# A helical minibinder at the strands and loops of catechol 2,3-dioxygenase

The target is catechol 2,3-dioxygenase, an enzyme that opens the aromatic ring of catechol. The sequence used here may represent just one domain.

Target: MASEAPDYFQPEGGIVLTHLLIVRDVDHSREFYRTVLGATVVRDRRPAILRFHNSYIVINDEGGPTDDKPTVRAQAPPDPDTLSGAMNIRVTDVHEVYERWRSRGARFLTEPKDHGAEIRCYLRDPDGYLIELGQATGILTEMGRPS

Starting binder, 75 residues: SNWTPEERALIEDVFTRLGDLRMLVQYADPGDEEELEEIMAKVNILGEAIKRIKDSKMAEKDKKRLEALVEAYLQ

A model of the two together, with the target as the first chain:
Amino acid sequence: MASEAPDYFQPEGGIVLTHLLIVRDVDHSREFYRTVLGATVVRDRRPAILRFHNSYIVINDEGGPTDDKPTVRAQAPPDPDTLSGAMNIRVTDVHEVYERWRSRGARFLTEPKDHGAEIRCYLRDPDGYLIELGQATGILTEMGRPS
Amino acid sequence: SNWTPEERALIEDVFTRLGDLRMLVQYADPGDEEELEEIMAKVNILGEAIKRIKDSKMAEKDKKRLEALVEAYLQ
């Protein structure tokens, strides 16, 4: 009989959230995410699919409208200095990850900055997509603890 | 239930393979015979991972639950 215990590994209701990137060069972006972030290539086609920890990065070419979105162009960021959405990667040790990804060629805008409740920094992928890398400092957890 | 580190590793390997296969099936081109062959090879590897769970010392109730989940996933 199936167990009633929570299933840590199944998406609730058969749902998985992914991050779709529209890029200028699928092969180049795939290799960036594989070698710099350490993602695992699951599908080496178009779209490409990489596993990154608990989720997937889906990478596809630019393109014009399709019949299911007839007014929409698929385009890499035309202005990389305008932020509308970003992959937000939470880690236990942001300084360690910063140094590791920087050594692999990541282009960080700054070193990690301390904002009190979190420490964070930002990097760019090959198309200029902004990626947030951050760590909670634990200050909120400590505030909730009995003294 | 509390799993040993070895049991946890076996479970994690199975669910990683299941997740990857789910993504591959969502995006597979049914006209790409080579891609379909690659997917079937991964299904066989998943079967081998499940066999390692069957051969482990994990509790029988946990083995049966995992088998049922994998079976449902592959349909």

The target's site comprises the strand residues V42, R43, I49, R51, Y56 and V58, bordered by loop residues that include D7, F9, Q10, G14, T18, R45 and P47. The binder lays helix 1 across the strands, while a loop and helix 2 face the target's R45 and helix 3 reaches its D7. All structures and binding outcomes here are computational predictions, not measurements.

Each trial makes one or more substitutions in the best design so far, called the baseline. Substitutions always refer to the binder.

## The binder's helices and the target's N-terminal loop

The first trial combines F15K in helix 1 with K51E in helix 2. The binder's F15 rests against the target's F9, while its K51 has no lasting contact. The pair is predicted to improve binding and becomes the baseline. The pose shifts, and neither new residue holds on to the target. The aromatic pairing with F9 therefore appears dispensable, although the gain cannot be assigned to either substitution.

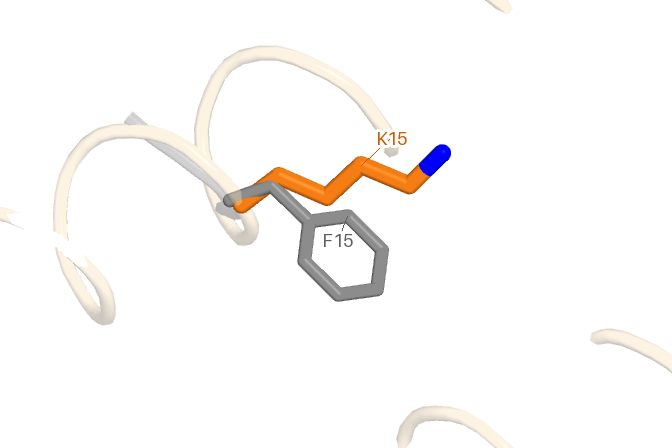
F15K, with the old binder laid onto the new pose and no target residue close enough to draw; close-ups show the old side chain in gray, the new in orange and target residues in blue. In every panel, a dashed line is a polar contact in that particular model; the discussion ignores those that don't recur across predictions.

A72G removes a methyl group from helix 3, at a position with no regular partner on the target. Predicted affinity is essentially unchanged, and the baseline stands. The glycine only grazes the target's Y8, suggesting that the position lies at the margin of the interface.

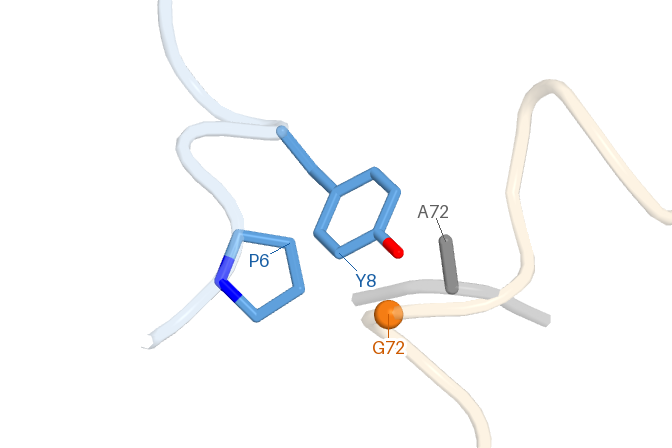
A72G beside the target's P6 and Y8.

M58E, also in helix 3, replaces a methionine that makes no consistent target contact. Predicted affinity is higher, and the substitution is carried forward. The glutamate does not engage the target either, but the pose moves. The binder's K15 now lies against the target's D7, and its R65 regains a salt bridge to D7 that the starting design had. Meanwhile, the binder's R22 leaves the target's E12 and Q10 backbone, its M23 leaves T18, and its own E12 approaches the like-charged target E4. The benefit is probably indirect, perhaps arising from a better seating against D7.

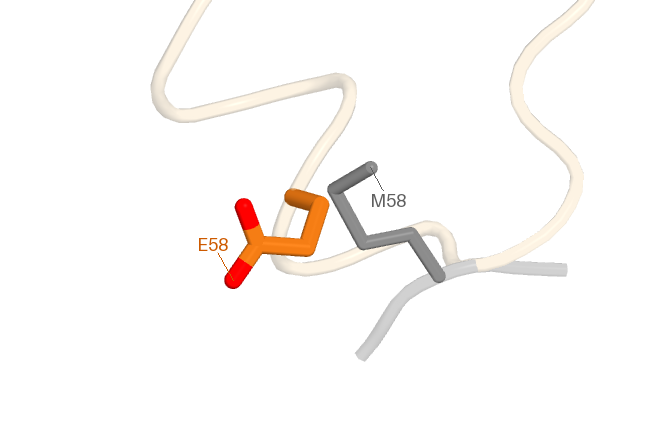
M58E, with the old binder laid onto the new pose and no target residue within drawing range.

## Helix 1 across the target's strands

The next trial pairs T16Y in helix 1 with E34D in helix 2. The binder's T16 leans on the target's R51, and E34 just brushes the target's R45. By the model, this variant is far less likely to bind, and it is set aside. No reliable pose emerges. A tyrosine ring may be too bulky beside R51, but the shorter acid, which favors helices less than glutamate does, could also contribute.

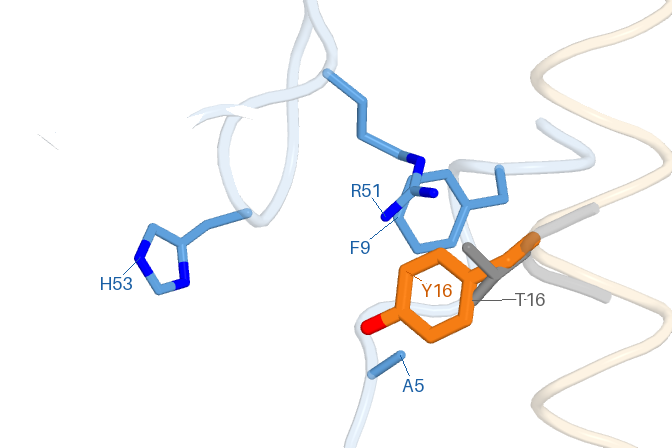
T16Y with the target's A5, F9, R51 and H53.

M23F and R65M are tried together. The binder's M23 sits on the target's I49 and Y56, while R65 forms a salt bridge with D7, lies against F9 and hydrogen-bonds to Q10. The combination is predicted to be severely damaging and is dropped. The model cannot place this binder with confidence. A rigid ring may not fit where flexible methionine does, and methionine at 65 cannot reproduce arginine's charge pairing; either could account for the loss.

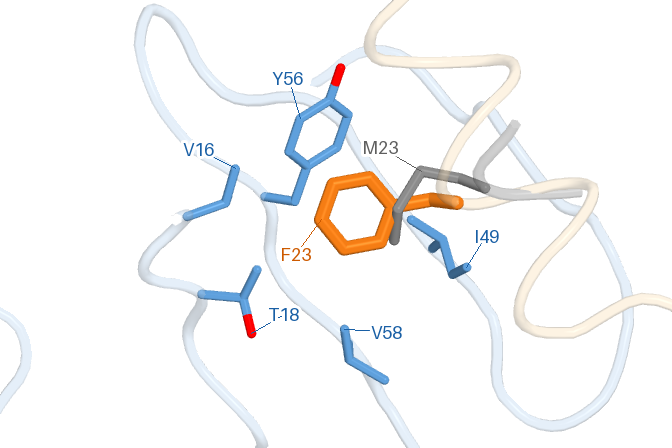
M23F among the target's V16, T18, I49, Y56 and V58.

N44D converts an amide to an acid in helix 2, where the asparagine has no persistent target contact. The substitution is predicted to be tolerated, without displacing the baseline. The aspartate also stays clear of the target, so its charge presumably has little to act on.

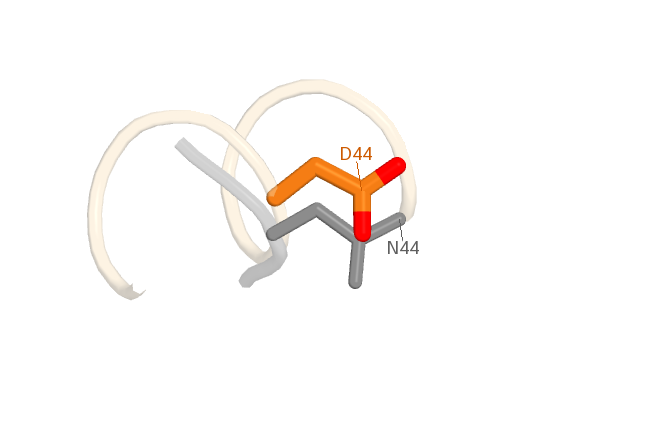
N44D, with no target residue near enough to draw.

P5E replaces a proline near the start of helix 1 that does not engage the target. Predicted binding stays about level, and the proline is retained. The glutamate finds no partner, which suggests that this end of the helix contributes little to recognition.

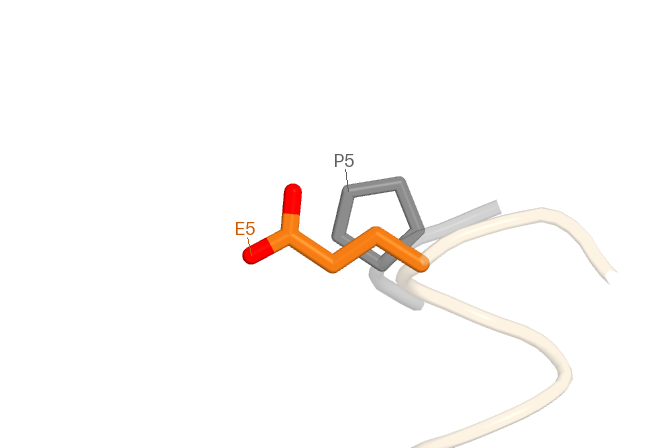
P5E, with no target residue in drawing range.

D20I in helix 1 is combined with D32E in the following loop. The binder's D20 lies against the target's V42 and R51, forms a salt bridge with R51, and hydrogen-bonds to Y56, including through a backbone contact. D32 pairs with the target's R45. Predicted affinity is much lower, and the variant is discarded. Its pose is too uncertain to read. Isoleucine can supply neither the charge nor the side-chain hydrogen bonding of D20, making it the likelier cause, though the longer acid at 32 is not tested separately.

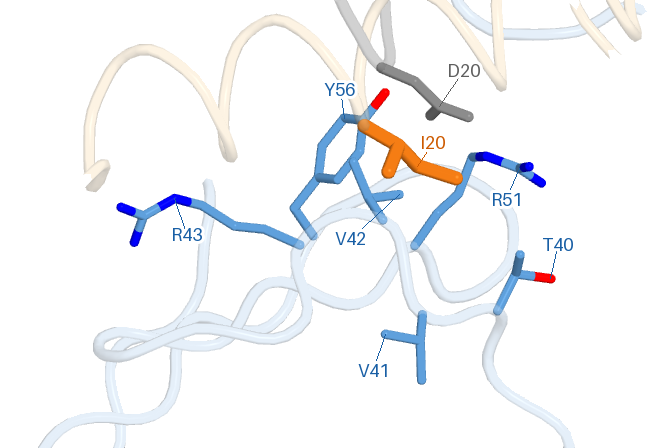
D20I, with the variant laid onto the earlier pose, beside the target's T40, V41, V42, R43, R51 and Y56.

T16I in helix 1 comes with D62L in helix 3. The threonine rests on the target's R51, and the aspartate has no stable target contact. Together they are predicted to be advantageous, and both enter the baseline. I16 still rests on R51, L62 stays off the target, and the binder's R65 and L69 withdraw from the target's F9. Isoleucine keeps threonine's branched shape but is nonpolar, so it may suit the aliphatic stem of R51 without the bulk of tyrosine. Leucine could instead help by stabilizing helix 3, and the trial does not separate these possibilities.

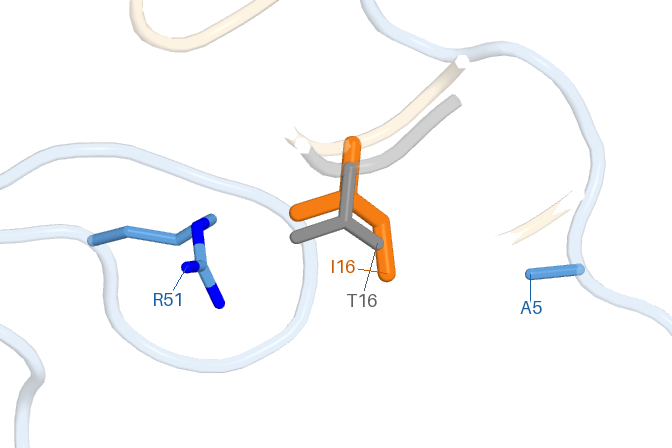
T16I next to the target's A5 and R51.

## Helix 1 and the loop leading to helix 2

R22L and D32W alter two polar residues. The binder's R22 now hydrogen-bonds to the backbone of the target's G14, and D32 forms its salt bridge with R45. The pair is predicted to impair binding greatly and is not kept. L22 settles against the target's Y8 and F9, while W32 finds no steady partner. The binder's I16 reaches A5, and R65 and L69 return to F9, but L24 loses V42, E35 no longer lies against R45, and R65 leaves Q10. The added packing on the target's N-terminal loop apparently fails to compensate for the lost polar interactions and loosened contact around V42 and R45.

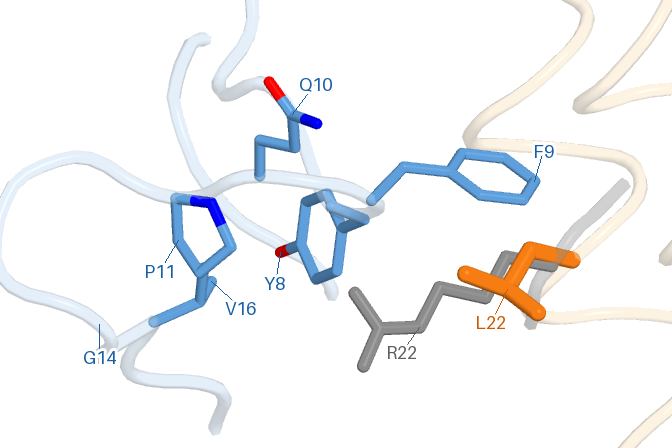
R22L with the target's Y8, F9, Q10, P11, G14 and V16.

L36K is tried with N44D, at two helix 2 positions that lack regular target contacts. The model finds the variant about as likely to bind as the baseline, which remains in place. Neither new side chain engages the target. The binder's R65 gains a hydrogen bond to the target's Q10, with no evident benefit.

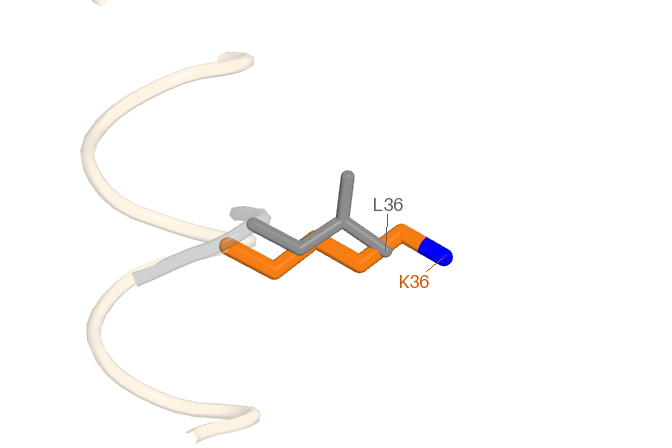
L36K, with no target residue close enough to show.

R8S and M23V both shorten side chains in helix 1. The binder's R8 has no lasting target contact, whereas M23 lies on the target's I49 and Y56. Predicted affinity falls steeply, and the baseline is retained. S8 remains free and V23 touches the same residues as methionine, so the contacts alone do not explain the result. Short, branched valine may fill the space less well, or the substitutions may weaken the helix itself.

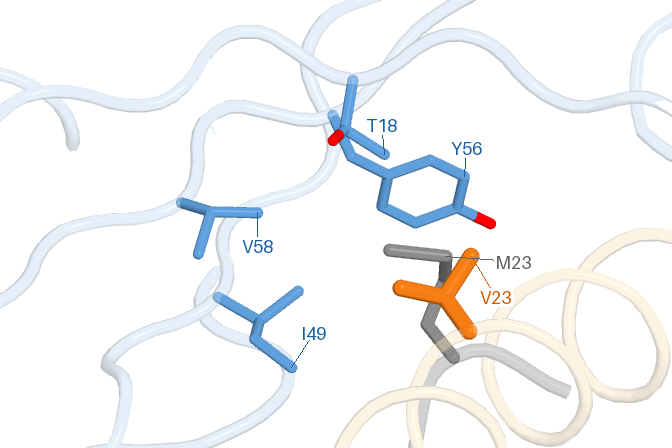
M23V against the target's T18, I49, Y56 and V58.

E12A in helix 1 accompanies A59V in helix 3; neither original residue holds a steady target contact in this baseline. The pair is predicted to be neutral and is not adopted. The replacements also stay off the target. Any repulsion between the binder's E12 and the target's E4 thus seems minor.

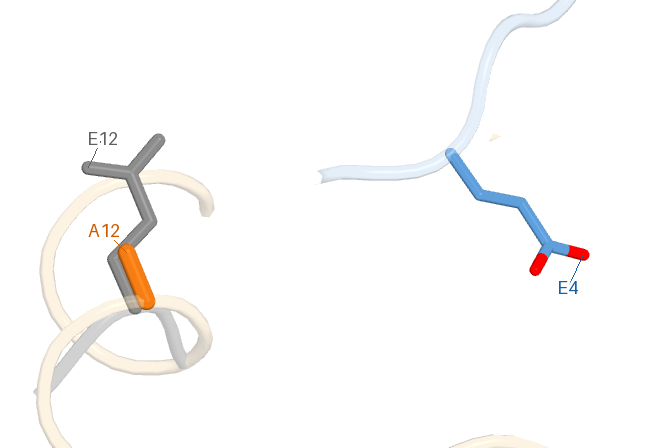
E12A near the target's E4.

M23E is paired with A28S in the loop after helix 1. The methionine covers the target's I49 and Y56, and the alanine lightly touches its R43. This variant is much less likely to bind, by the model, and is rejected. No dependable pose is obtained. A carboxylate would be costly to bury on this largely nonpolar patch. The outcomes with phenylalanine, valine and glutamate all fit a preference for a long, flexible, nonpolar residue at 23, although each comes with a second substitution.

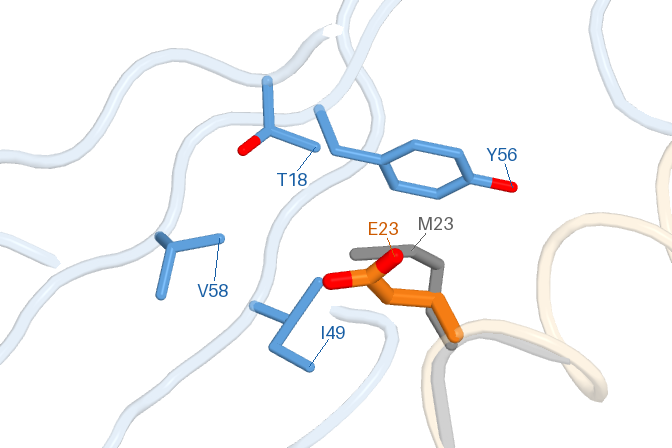
M23E, with the variant laid onto the earlier pose, beside the target's T18, I49, Y56 and V58.

## The strand-facing helix and its neighbors

L36K is next tried alone, replacing the helix 2 leucine that has no consistent target partner. It is predicted to be tolerated, and the baseline is unchanged. The lysine makes no stable contact, in agreement with its behavior alongside N44D.

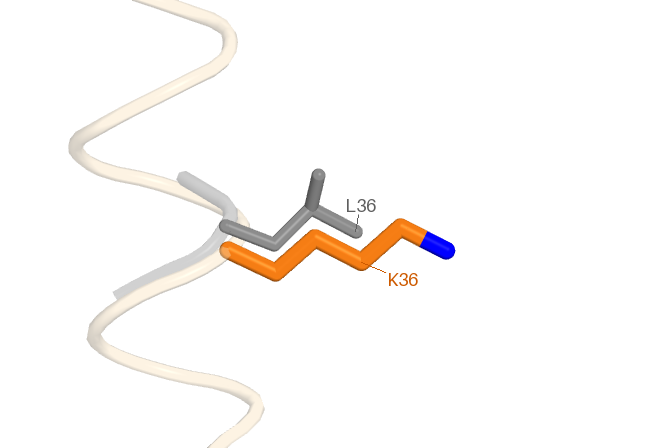
L36K as a single substitution, with no target residue near enough to draw.

K57E reverses a charge in helix 3, where the lysine does not engage the target. Predicted affinity hardly moves, so the lysine stays. E57 is likewise unpartnered. The hydrogen bond from the binder's R65 to the target's Q10 appears again, once more without a clear effect.

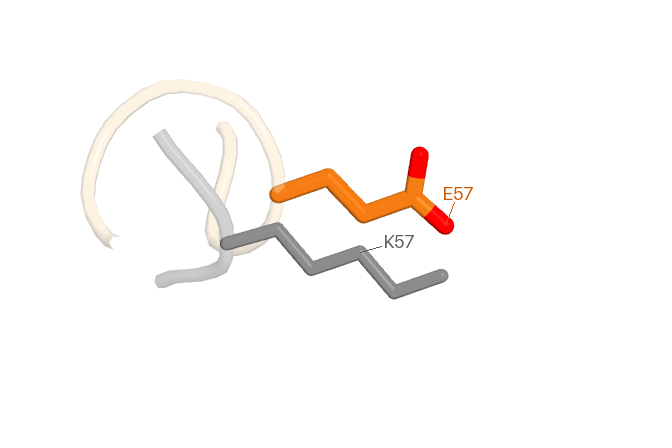
K57E, with no target residue within drawing distance.

G19Y and Y27L both fall in helix 1. The binder's G19 makes a backbone hydrogen bond with the target's Y56. Y27 spreads over the target's R43, P47, I49 and V58 and has a backbone hydrogen bond with R43. The pair is predicted to impair binding severely and is not carried forward. Y19 lies against the target's Y8, and the bond to Y56 is gone. L27 keeps the interactions with R43 and I49 but no longer reaches P47 or V58. Glycine probably lets the helix approach closely, while the broad ring at 27 covers a surface that leucine cannot; the loss may come from either change or both.

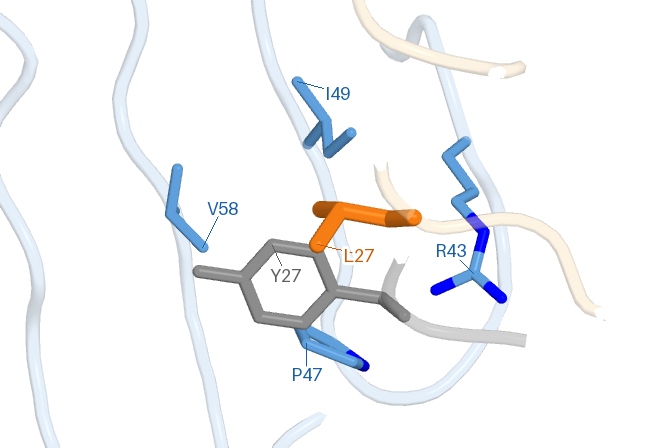
Y27L with the target's R43, P47, I49 and V58.

D20Q is combined with E38T in helix 2. The binder's D20 engages the target's V42, R51 and Y56, and E38 forms a salt bridge with R45. Predicted affinity is far lower, and the variant is set aside. The model offers no trustworthy pose. Both substitutions remove an acid that faces an arginine. Glutamine can still hydrogen-bond, so this result and that with isoleucine fit a need for a short, charged side chain at 20, though neither isolates it.

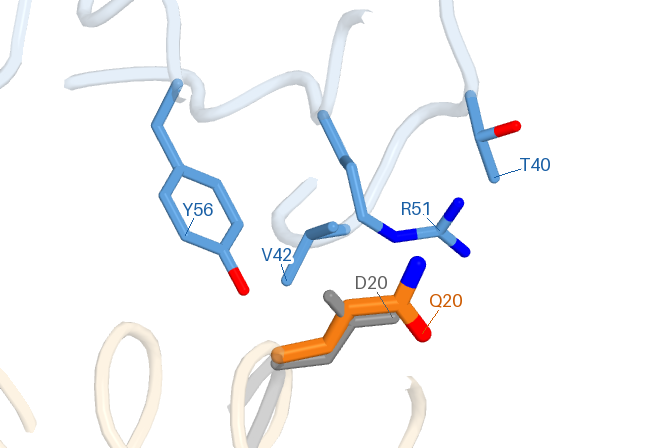
D20Q, with the variant laid onto the earlier pose, beside the target's T40, V42, R51 and Y56.

L46V shortens a helix 2 leucine that has no sustained target contact. The predicted effect is negligible, and the baseline stands. The valine also remains apart from the target, and the binder seems to accommodate its smaller size.

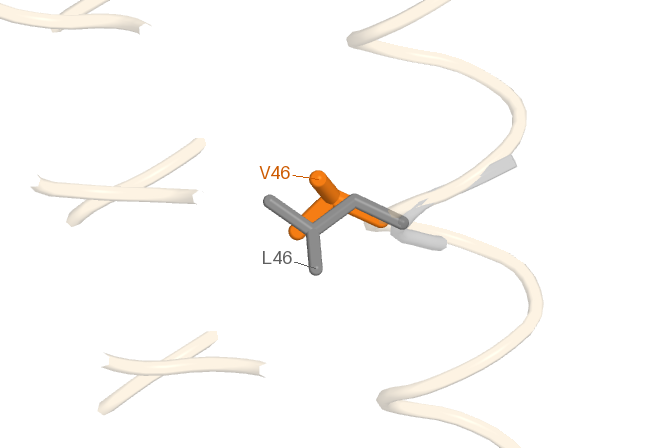
L46V, with no target residue close enough to draw.

## The complete interface

The best design carries F15K, T16I, K51E, M58E and D62L. Its predicted binding is far better than that of the starting design, and its interface is modelled with confidence. Of the substituted residues, only I16 contacts the target steadily, so much of the gain may be indirect.

Final binder: SNWTPEERALIEDVKIRLGDLRMLVQYADPGDEEELEEIMAKVNILGEAIERIKDSKEAEKLKKRLEALVEAYLQ

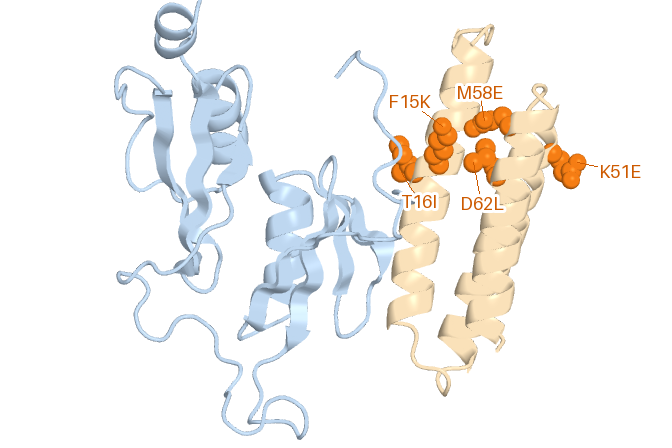
The final complex, with the target in pale blue, the binder in pale orange and side chains that differ from the start as orange spheres.

The predictions favor a helix lying close against the target's strands. On the binder, this means glycine at 19 beside the target's Y56, aspartate at 20 for R51 and Y56, flexible methionine at 23 on I49 and Y56, and a broad aromatic residue at 27 spanning R43, P47, I49 and V58. A compact nonpolar residue at 16 appears to suit the stem of R51. Leucine at 24, never varied, covers V42 and R43.

Around this core, the modelled interface pairs complementary polar groups. The binder's D32, E35 and E38 meet the target's R45, with E35 also pairing with R43, while its R22 and R65 reach the target's G14 backbone and D7, respectively.

The predictions argue against bulk at 16 or 19, a rigid, short or charged residue at 23, a smaller one at 27, and removal of the acids or arginines that meet the target. These cautions rest on paired substitutions, so each is an inference. Binder positions 5, 12, 36, 44, 46, 57, 59 and 72 accept the changes tried with little predicted effect, leaving room for variation around a closely fitted core.